# Nanobody mutations at a helical site on RusA

The site on the endodeoxyribonuclease RusA posed a problem of mixed chemistry. One helix presented aromatic and aliphatic side chains beside an aspartate and an arginine, with a strand and a loop nearby. A binder had to cover the nonpolar surface while accommodating charges that are costly to remove from water.

Target sequence: MSTYTAVVLGDPVAQGRPRFSRQGGFVKAYDPAKSRDYKSYVRMIAAQHAPVTPVEGAIEFSLRIYRAIPKGMPKYKREAAKEGRLRPVTKPDVSNVLKGVEDALKGVWYKDDSQIVGYGVLGKWYDERPRIEIMMRELE

Starting nanobody (VHH) sequence: QLQLVESGGGLVQAGGSLRLSCTASGSTIIPGWFRQGPGKEREFVAVIVTTLGTTYYVDSVKGRFTISRDNAKNTLYLQMNSLKSEDTAVYYCAALRKENGGYLYWGKGTRVTVSS

Modelled complex:
Amino acid sequence: MSTYTAVVLGDPVAQGRPRFSRQGGFVKAYDPAKSRDYKSYVRMIAAQHAPVTPVEGAIEFSLRIYRAIPKGMPKYKREAAKEGRLRPVTKPDVSNVLKGVEDALKGVWYKDDSQIVGYGVLGKWYDERPRIEIMMRELE
Amino acid sequence: QLQLVESGGGLVQAGGSLRLSCTASGSTIIPGWFRQGPGKEREFVAVIVTTLGTTYYVDSVKGRFTISRDNAKNTLYLQMNSLKSEDTAVYYCAALRKENGGYLYWGKGTRVTVSS
Repeated sequence: MSTYTAVVLGDPVAQGRPRFSRQGGFVKAYDPAKSRDYKSYVRMIAAQHAPVTPVEGAIEFSLRIYRAIPKGMPKYKREAAKEGRLRPVTKPDVSNVLKGVEDALKGVWYKDDSQIVGYGVLGKWYDERPRIEIMMRELE
Repeated sequence: QLQLVESGGGLVQAGGSLRLSCTASGSTIIPGWFRQGPGKEREFVAVIVTTLGTTYYVDSVKGRFTISRDNAKNTLYLQMNSLKSEDTAVYYCAALRKENGGYLYWGKGTRVTVSS
């Protein structure tokens, strides 16, 4: 069982939603530029830890999102946030960040989303050091 | 036959500055810098993504290092100010090539030594 991990520093950016970009019967879905740039950043960091060729078997995927602790938070809440007892209930959604990370890692860590047979941890917390932590486990 | 060539490394006293450059043979986009300190694993330092020019830095260099890109020269820069002994490392630029499933191409590196 092989495990692949990456730590991507900075505030997470969720996958942009598709939207119409043209008139006249043409429909084009695209990511906003910020979401596209974040995916490129995630891909660059993950490529440092990628297998020589993307894995082709079953994988389990985990994503931990760490949001910056708001500066105006009282000390007792800040301590609770550091310990994971107070967690963010604001955007971005875990699922939208996950979709962007999956898009970024396709072709780098694994070949196709159909290989994801399960998820381990998916969640968001506060921390002094905003980041995401990505883990992929190659299953038997 | 992609080649990435880093330059600008050297010996500098703490508090000093250096500017690193990276060029590629051909038209390859070079998005980022990594470094490997003595006895340490290679770590991410900085990246500049091309759509908006958004920059990302490892926390230990934020505010001291600036990544930039000259598209006309196909050159990636890393301006390193307020250098500390902890910044001593071999600095590498890297490019992502997709024909081999996202394989990173690395340069040979340029050594930066920060003395007390």

All structures and binding effects described here were computed, and confirming them would take experiments. Residues were numbered sequentially along each chain, without an antibody numbering scheme. Each candidate was made from, and compared with, the best design so far, called the baseline.

## A94E

Binder A94, at the base of the third binding loop (CDR3), only grazed target M44. With glutamate there, the candidate came out far behind in the prediction. No reliable pose was obtained, possibly because a larger, charged side chain fitted poorly so close to the nonpolar center of the interface.

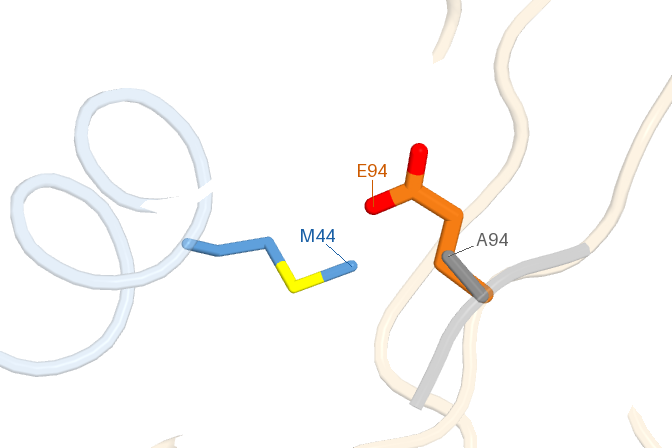
A94E laid onto the baseline pose near target M44, with the old side chain in gray, the new one in orange and the target in blue. The close-ups each come from a single predicted structure, whose polar contacts are dashed; the text follows the consensus of the predictions, so the two can differ.

## L96D

In CDR3, binder L96 rested against target R43. Its mutation to aspartate was computed to be unfavorable. D96 formed a salt bridge with that arginine, but binder V58 lost target L9 and binder L104 lost target Q48. The charge pair probably did not repay the lost packing and the cost of desolvating a carboxylate.

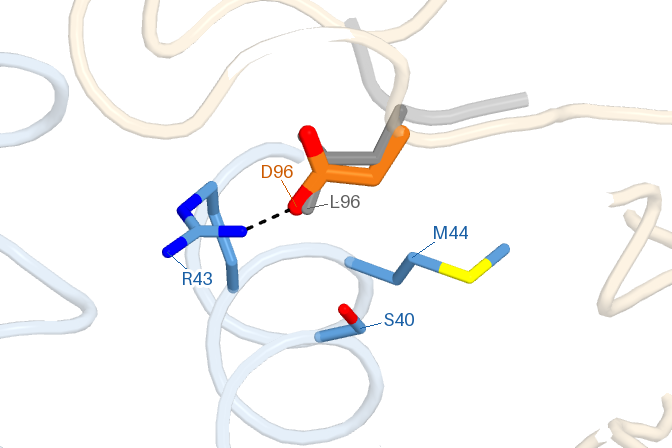
L96D with target S40, R43 and M44, with the old binder laid onto the new pose.

## L104S

Binder L104, late in CDR3, covered target M44, A47 and Q48. Serine at this position came out behind in the prediction. It hydrogen-bonded to the backbone of target A47, and binder F34 and T51 each gained a contact, but these apparently could not replace leucine's broad nonpolar cover.

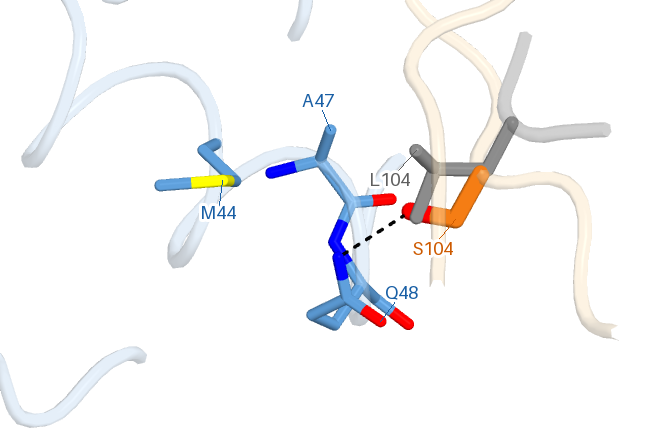
L104S beside target M44, A47 and Q48.

## Y56I

At the end of the CDR2 region, binder Y56 lay against target Y41. Changing it to isoleucine left the prediction essentially unchanged, and the starting design remained the baseline. I56 touched target L9 as well as Y41. Binder I30, F34 and F44 gained contacts while L52, T54 and V58 lost some, so the changes may have cancelled.

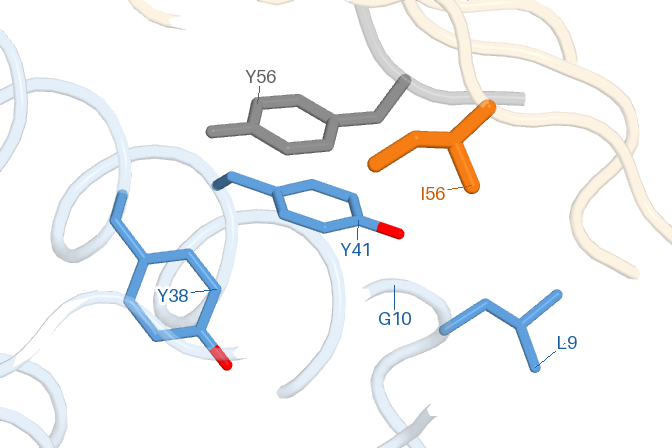
Y56I among target L9, G10, Y38 and Y41.

## G102Y

Binder G102 in CDR3 made only marginal contact with target A47 and G107. The tyrosine candidate came out ahead in the prediction and became the baseline. Y102 packed against target R43, G107 and V108 and formed a backbone-to-backbone hydrogen bond with G107. Binder L96 also reached target M44, while binder V58 left target L9. The ring probably helped by filling space between the target's helix and loop.

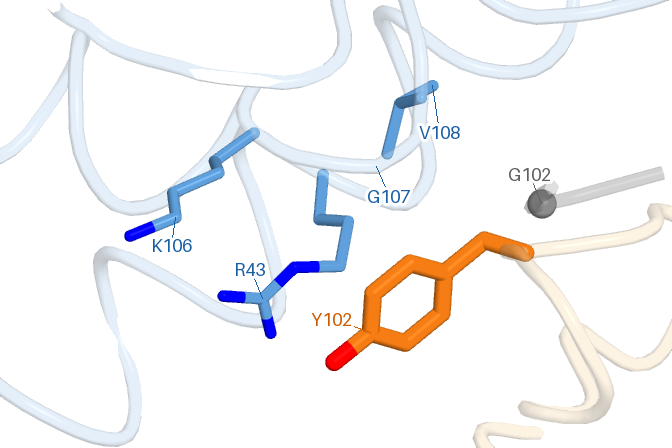
G102Y with target R43, K106, G107 and V108.

## L52S

In CDR2, binder L52 leaned on target A33 and D37. Serine was computed to be strongly unfavorable on this baseline. The candidate had no dependable pose, so contacts could not explain the result.

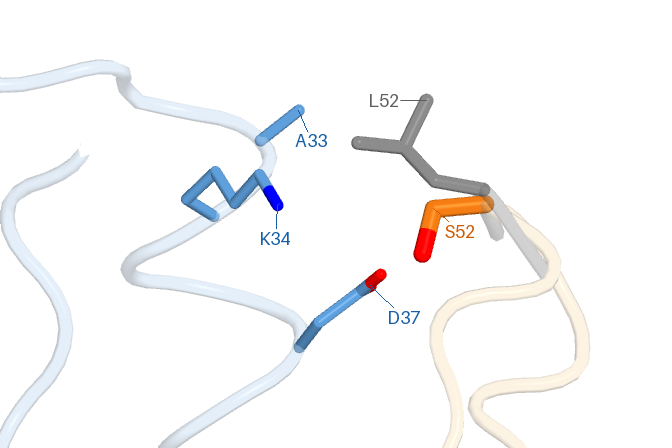
L52S laid onto the baseline pose near target A33, K34 and D37.

## I30W

Binder I30 in CDR1 lightly brushed target S40 and M44. Tryptophan put the candidate far behind in the prediction. Its placement on the target was uncertain, although one plausible cause was that the rigid indole needed more room than the helix face allowed.

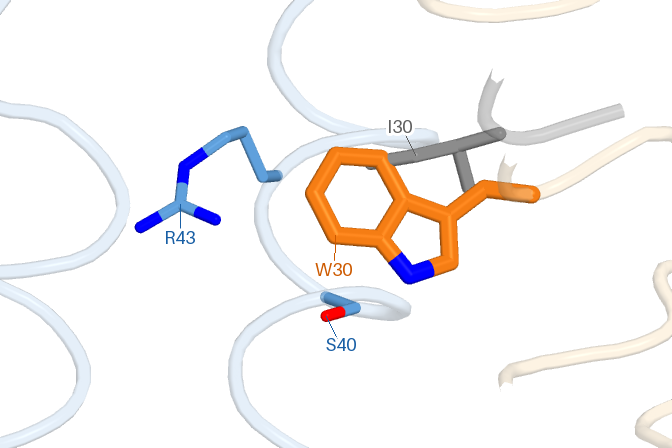
I30W near target S40 and R43.

## P31M

The neighboring binder residue, P31, had only slight contact with target M44 in this baseline. Mutation to methionine was computed to be favorable and was carried forward. M31 itself still scarcely reached M44. However, binder I30 gained target Y41 and binder F44 and V58 gained target L9, while Y102 lost its backbone hydrogen bond. The benefit was probably indirect, with the removal of proline's backbone constraint letting the binder settle differently.

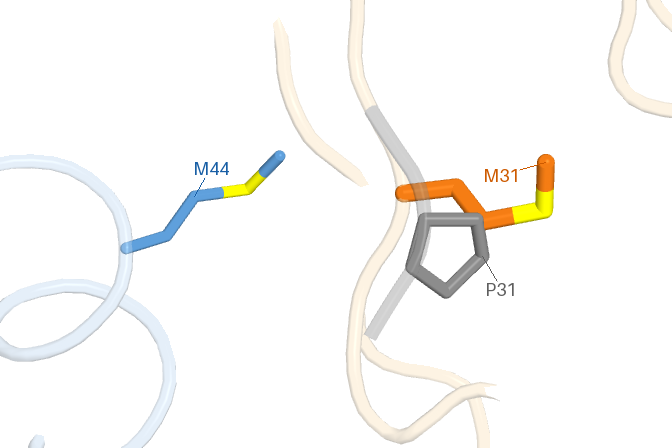
P31M beside target M44.

## Y102W

Binder Y102 now lay against target R43 and V108. Tryptophan came out level with it in the prediction, and tyrosine was retained. W102 kept both contacts and added target G107, suggesting that either aromatic side chain covered this patch adequately.

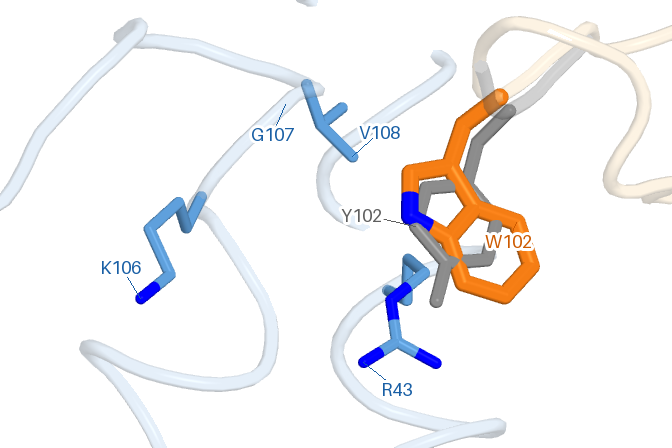
Y102W with target R43, K106, G107 and V108.

## Y102L

The same tyrosine, in contact with target R43 and V108, was next changed to leucine. This candidate fell behind in the prediction. L102 hardly reached either residue, which suggested that the position needed the reach and flat surface of a ring as well as nonpolar character.

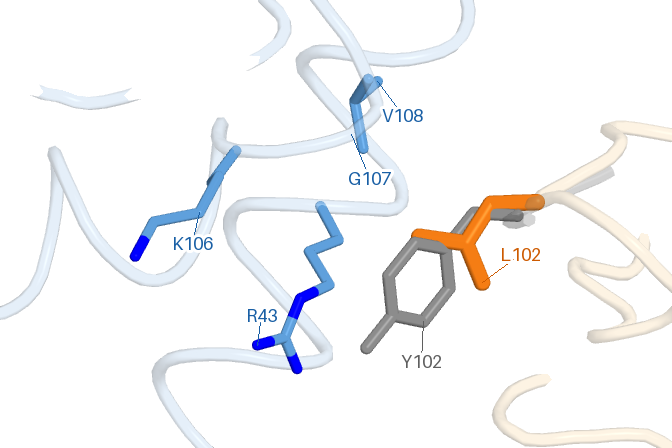
Y102L with target R43, K106, G107 and V108.

## Y56F

In this baseline, binder Y56 touched target Y38 and Y41. Removing its hydroxyl by mutation to phenylalanine made no appreciable computed difference, and the baseline stood. F56 kept both partners, and binder I30 gained target S40. The ring thus appeared to supply most of this position's contribution.

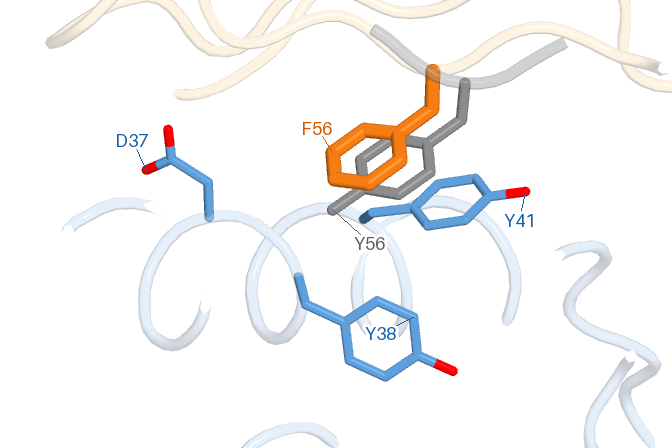
Y56F beside target D37, Y38 and Y41.

## Y56L

Leucine was then substituted for binder Y56, whose ring spanned target Y38 and Y41. The mutation was computed to be unfavorable. L56 held only Y41, and binder F44 lost target L9, although binder I30 gained target S40. Isoleucine had been tolerated on the starting design, where it also reached L9, so shape and coverage seemed a better explanation than aromaticity alone.

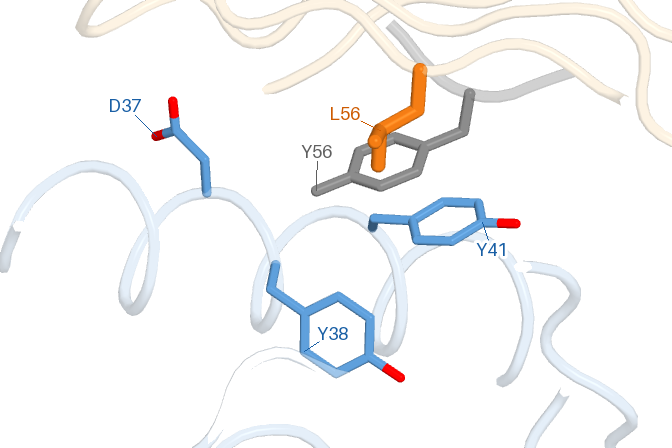
Y56L beside target D37, Y38 and Y41.

## L52S on the M31 baseline

Binder L52, still against target A33 and D37, was again changed to serine. The candidate came out ahead in the prediction and became the baseline. S52 hydrogen-bonded to target D37, binder T51 lost its own bond to that residue, and binder I30 gained target S40.

A small hydroxyl donor plausibly suited the carboxylate better than leucine did. Yet the same mutation had been computed to be strongly unfavorable earlier, and the two candidates differed only at binder position 31. Serine's value may therefore have depended on how CDR1 seated the binder, although the contacts did not establish a mechanism.

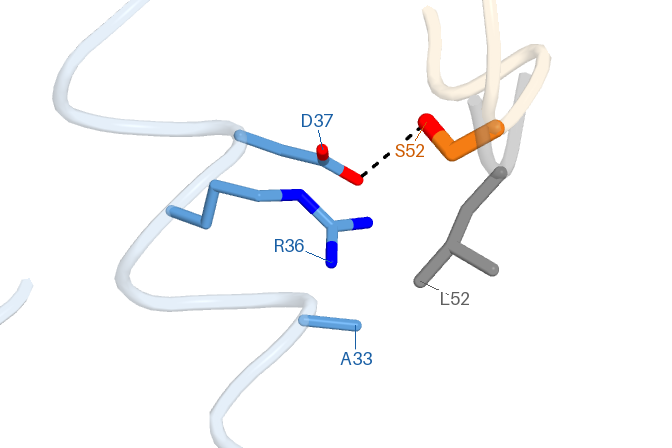
L52S with target A33, R36 and D37.

## Y56F on the S52 baseline

Binder Y56 now hydrogen-bonded to the backbone of target Y38, besides touching Y38 and Y41. Phenylalanine was again computed to be about neutral and was not adopted. F56 could not make that bond but packed against target D37, Y38 and Y41, implying that the hydroxyl offered little net benefit.

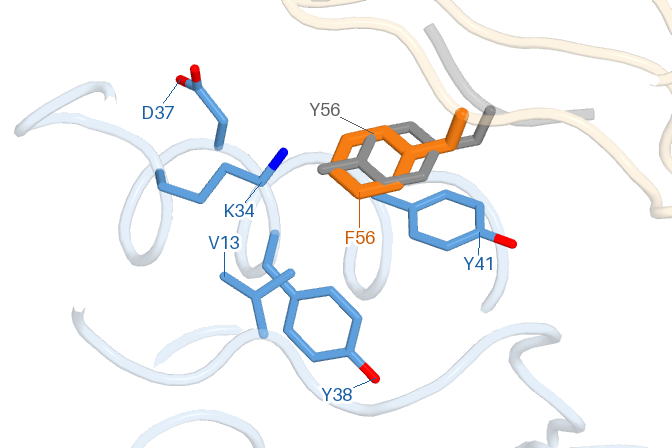
Y56F among target V13, K34, D37, Y38 and Y41.

## L96Y

Binder L96 sat against target R43 and M44. With tyrosine in its place, the candidate came out behind in the prediction. Y96 kept both contacts, and binder E99 gained packing with target R36 and a backbone hydrogen bond to R43. However, binder Y102 lost target R43 and V108, and binder Y56 lost target Y38. The added ring probably crowded Y102 away from its patch.

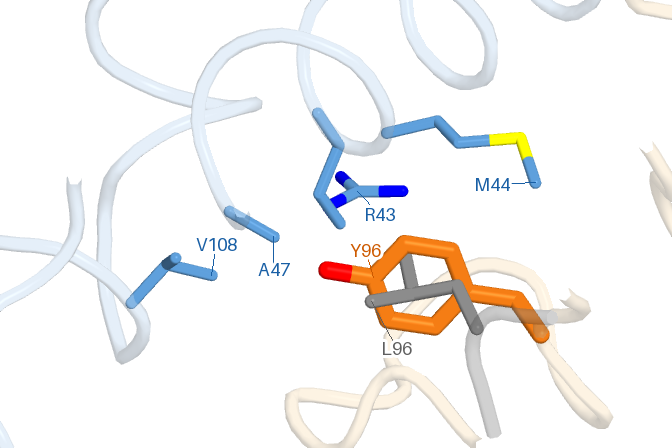
L96Y with target R43, M44, A47 and V108.

## M31R

Binder M31, which only skimmed target M44, was changed to arginine. The prediction was about even, and methionine stayed. R31 made the same marginal contact. Tolerance of such different side chains supported the inference that the earlier gain came from removing proline.

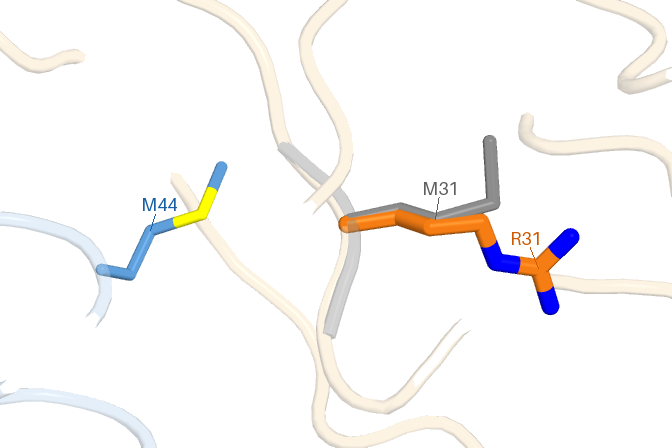
M31R beside target M44.

## The design with P31M, L52S and G102Y

The best design overall carried P31M, L52S and G102Y. It came out far ahead of the starting design in the prediction, and its interface was modelled with confidence.

Final sequence: QLQLVESGGGLVQAGGSLRLSCTASGSTIIMGWFRQGPGKEREFVAVIVTTSGTTYYVDSVKGRFTISRDNAKNTLYLQMNSLKSEDTAVYYCAALRKENGYYLYWGKGTRVTVSS

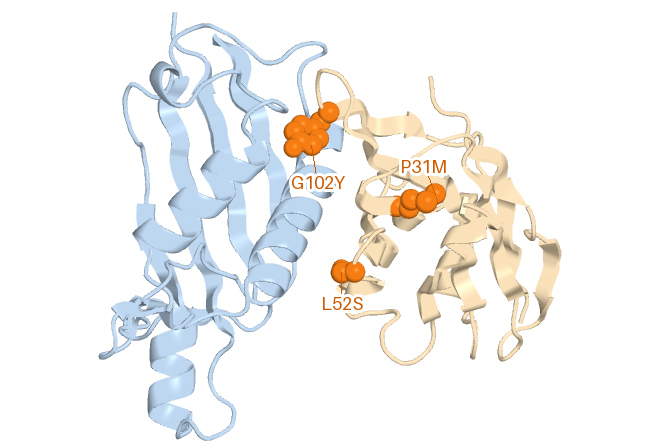
The final complex, with the target in pale blue, the binder in pale orange and the side chains changed by P31M, L52S and G102Y as orange spheres.

## What the predictions favored

The predictions favored broad nonpolar coverage of the target helix. Binder I30, F34, F44, V47 and L104 together covered target Y41, M44, I45, A47 and Q48, with binder W106 also against Q48. Of these binder positions, only 30 and 104 were varied, and both did better with their original aliphatic residues.

Around target R43 and the adjoining loop, the preferred arrangement was leucine at binder position 96 with tyrosine or tryptophan at 102. Near target Y38 and Y41, binder position 56 accepted tyrosine or phenylalanine, and isoleucine in the starting design. Target D37 was met by small hydroxyl donors, binder S52 and T54, although serine was favored only after binder P31 had been replaced. Methionine and arginine served about equally at position 31.

The predictions argued against acidic residues at binder positions 94 and 96, bulky rings at 30 and 96, serine at 104, and leucine at 56 or 102. At the nonpolar center of this site, they favored keeping well-fitted packing over trading it for a salt bridge or hydrogen bond.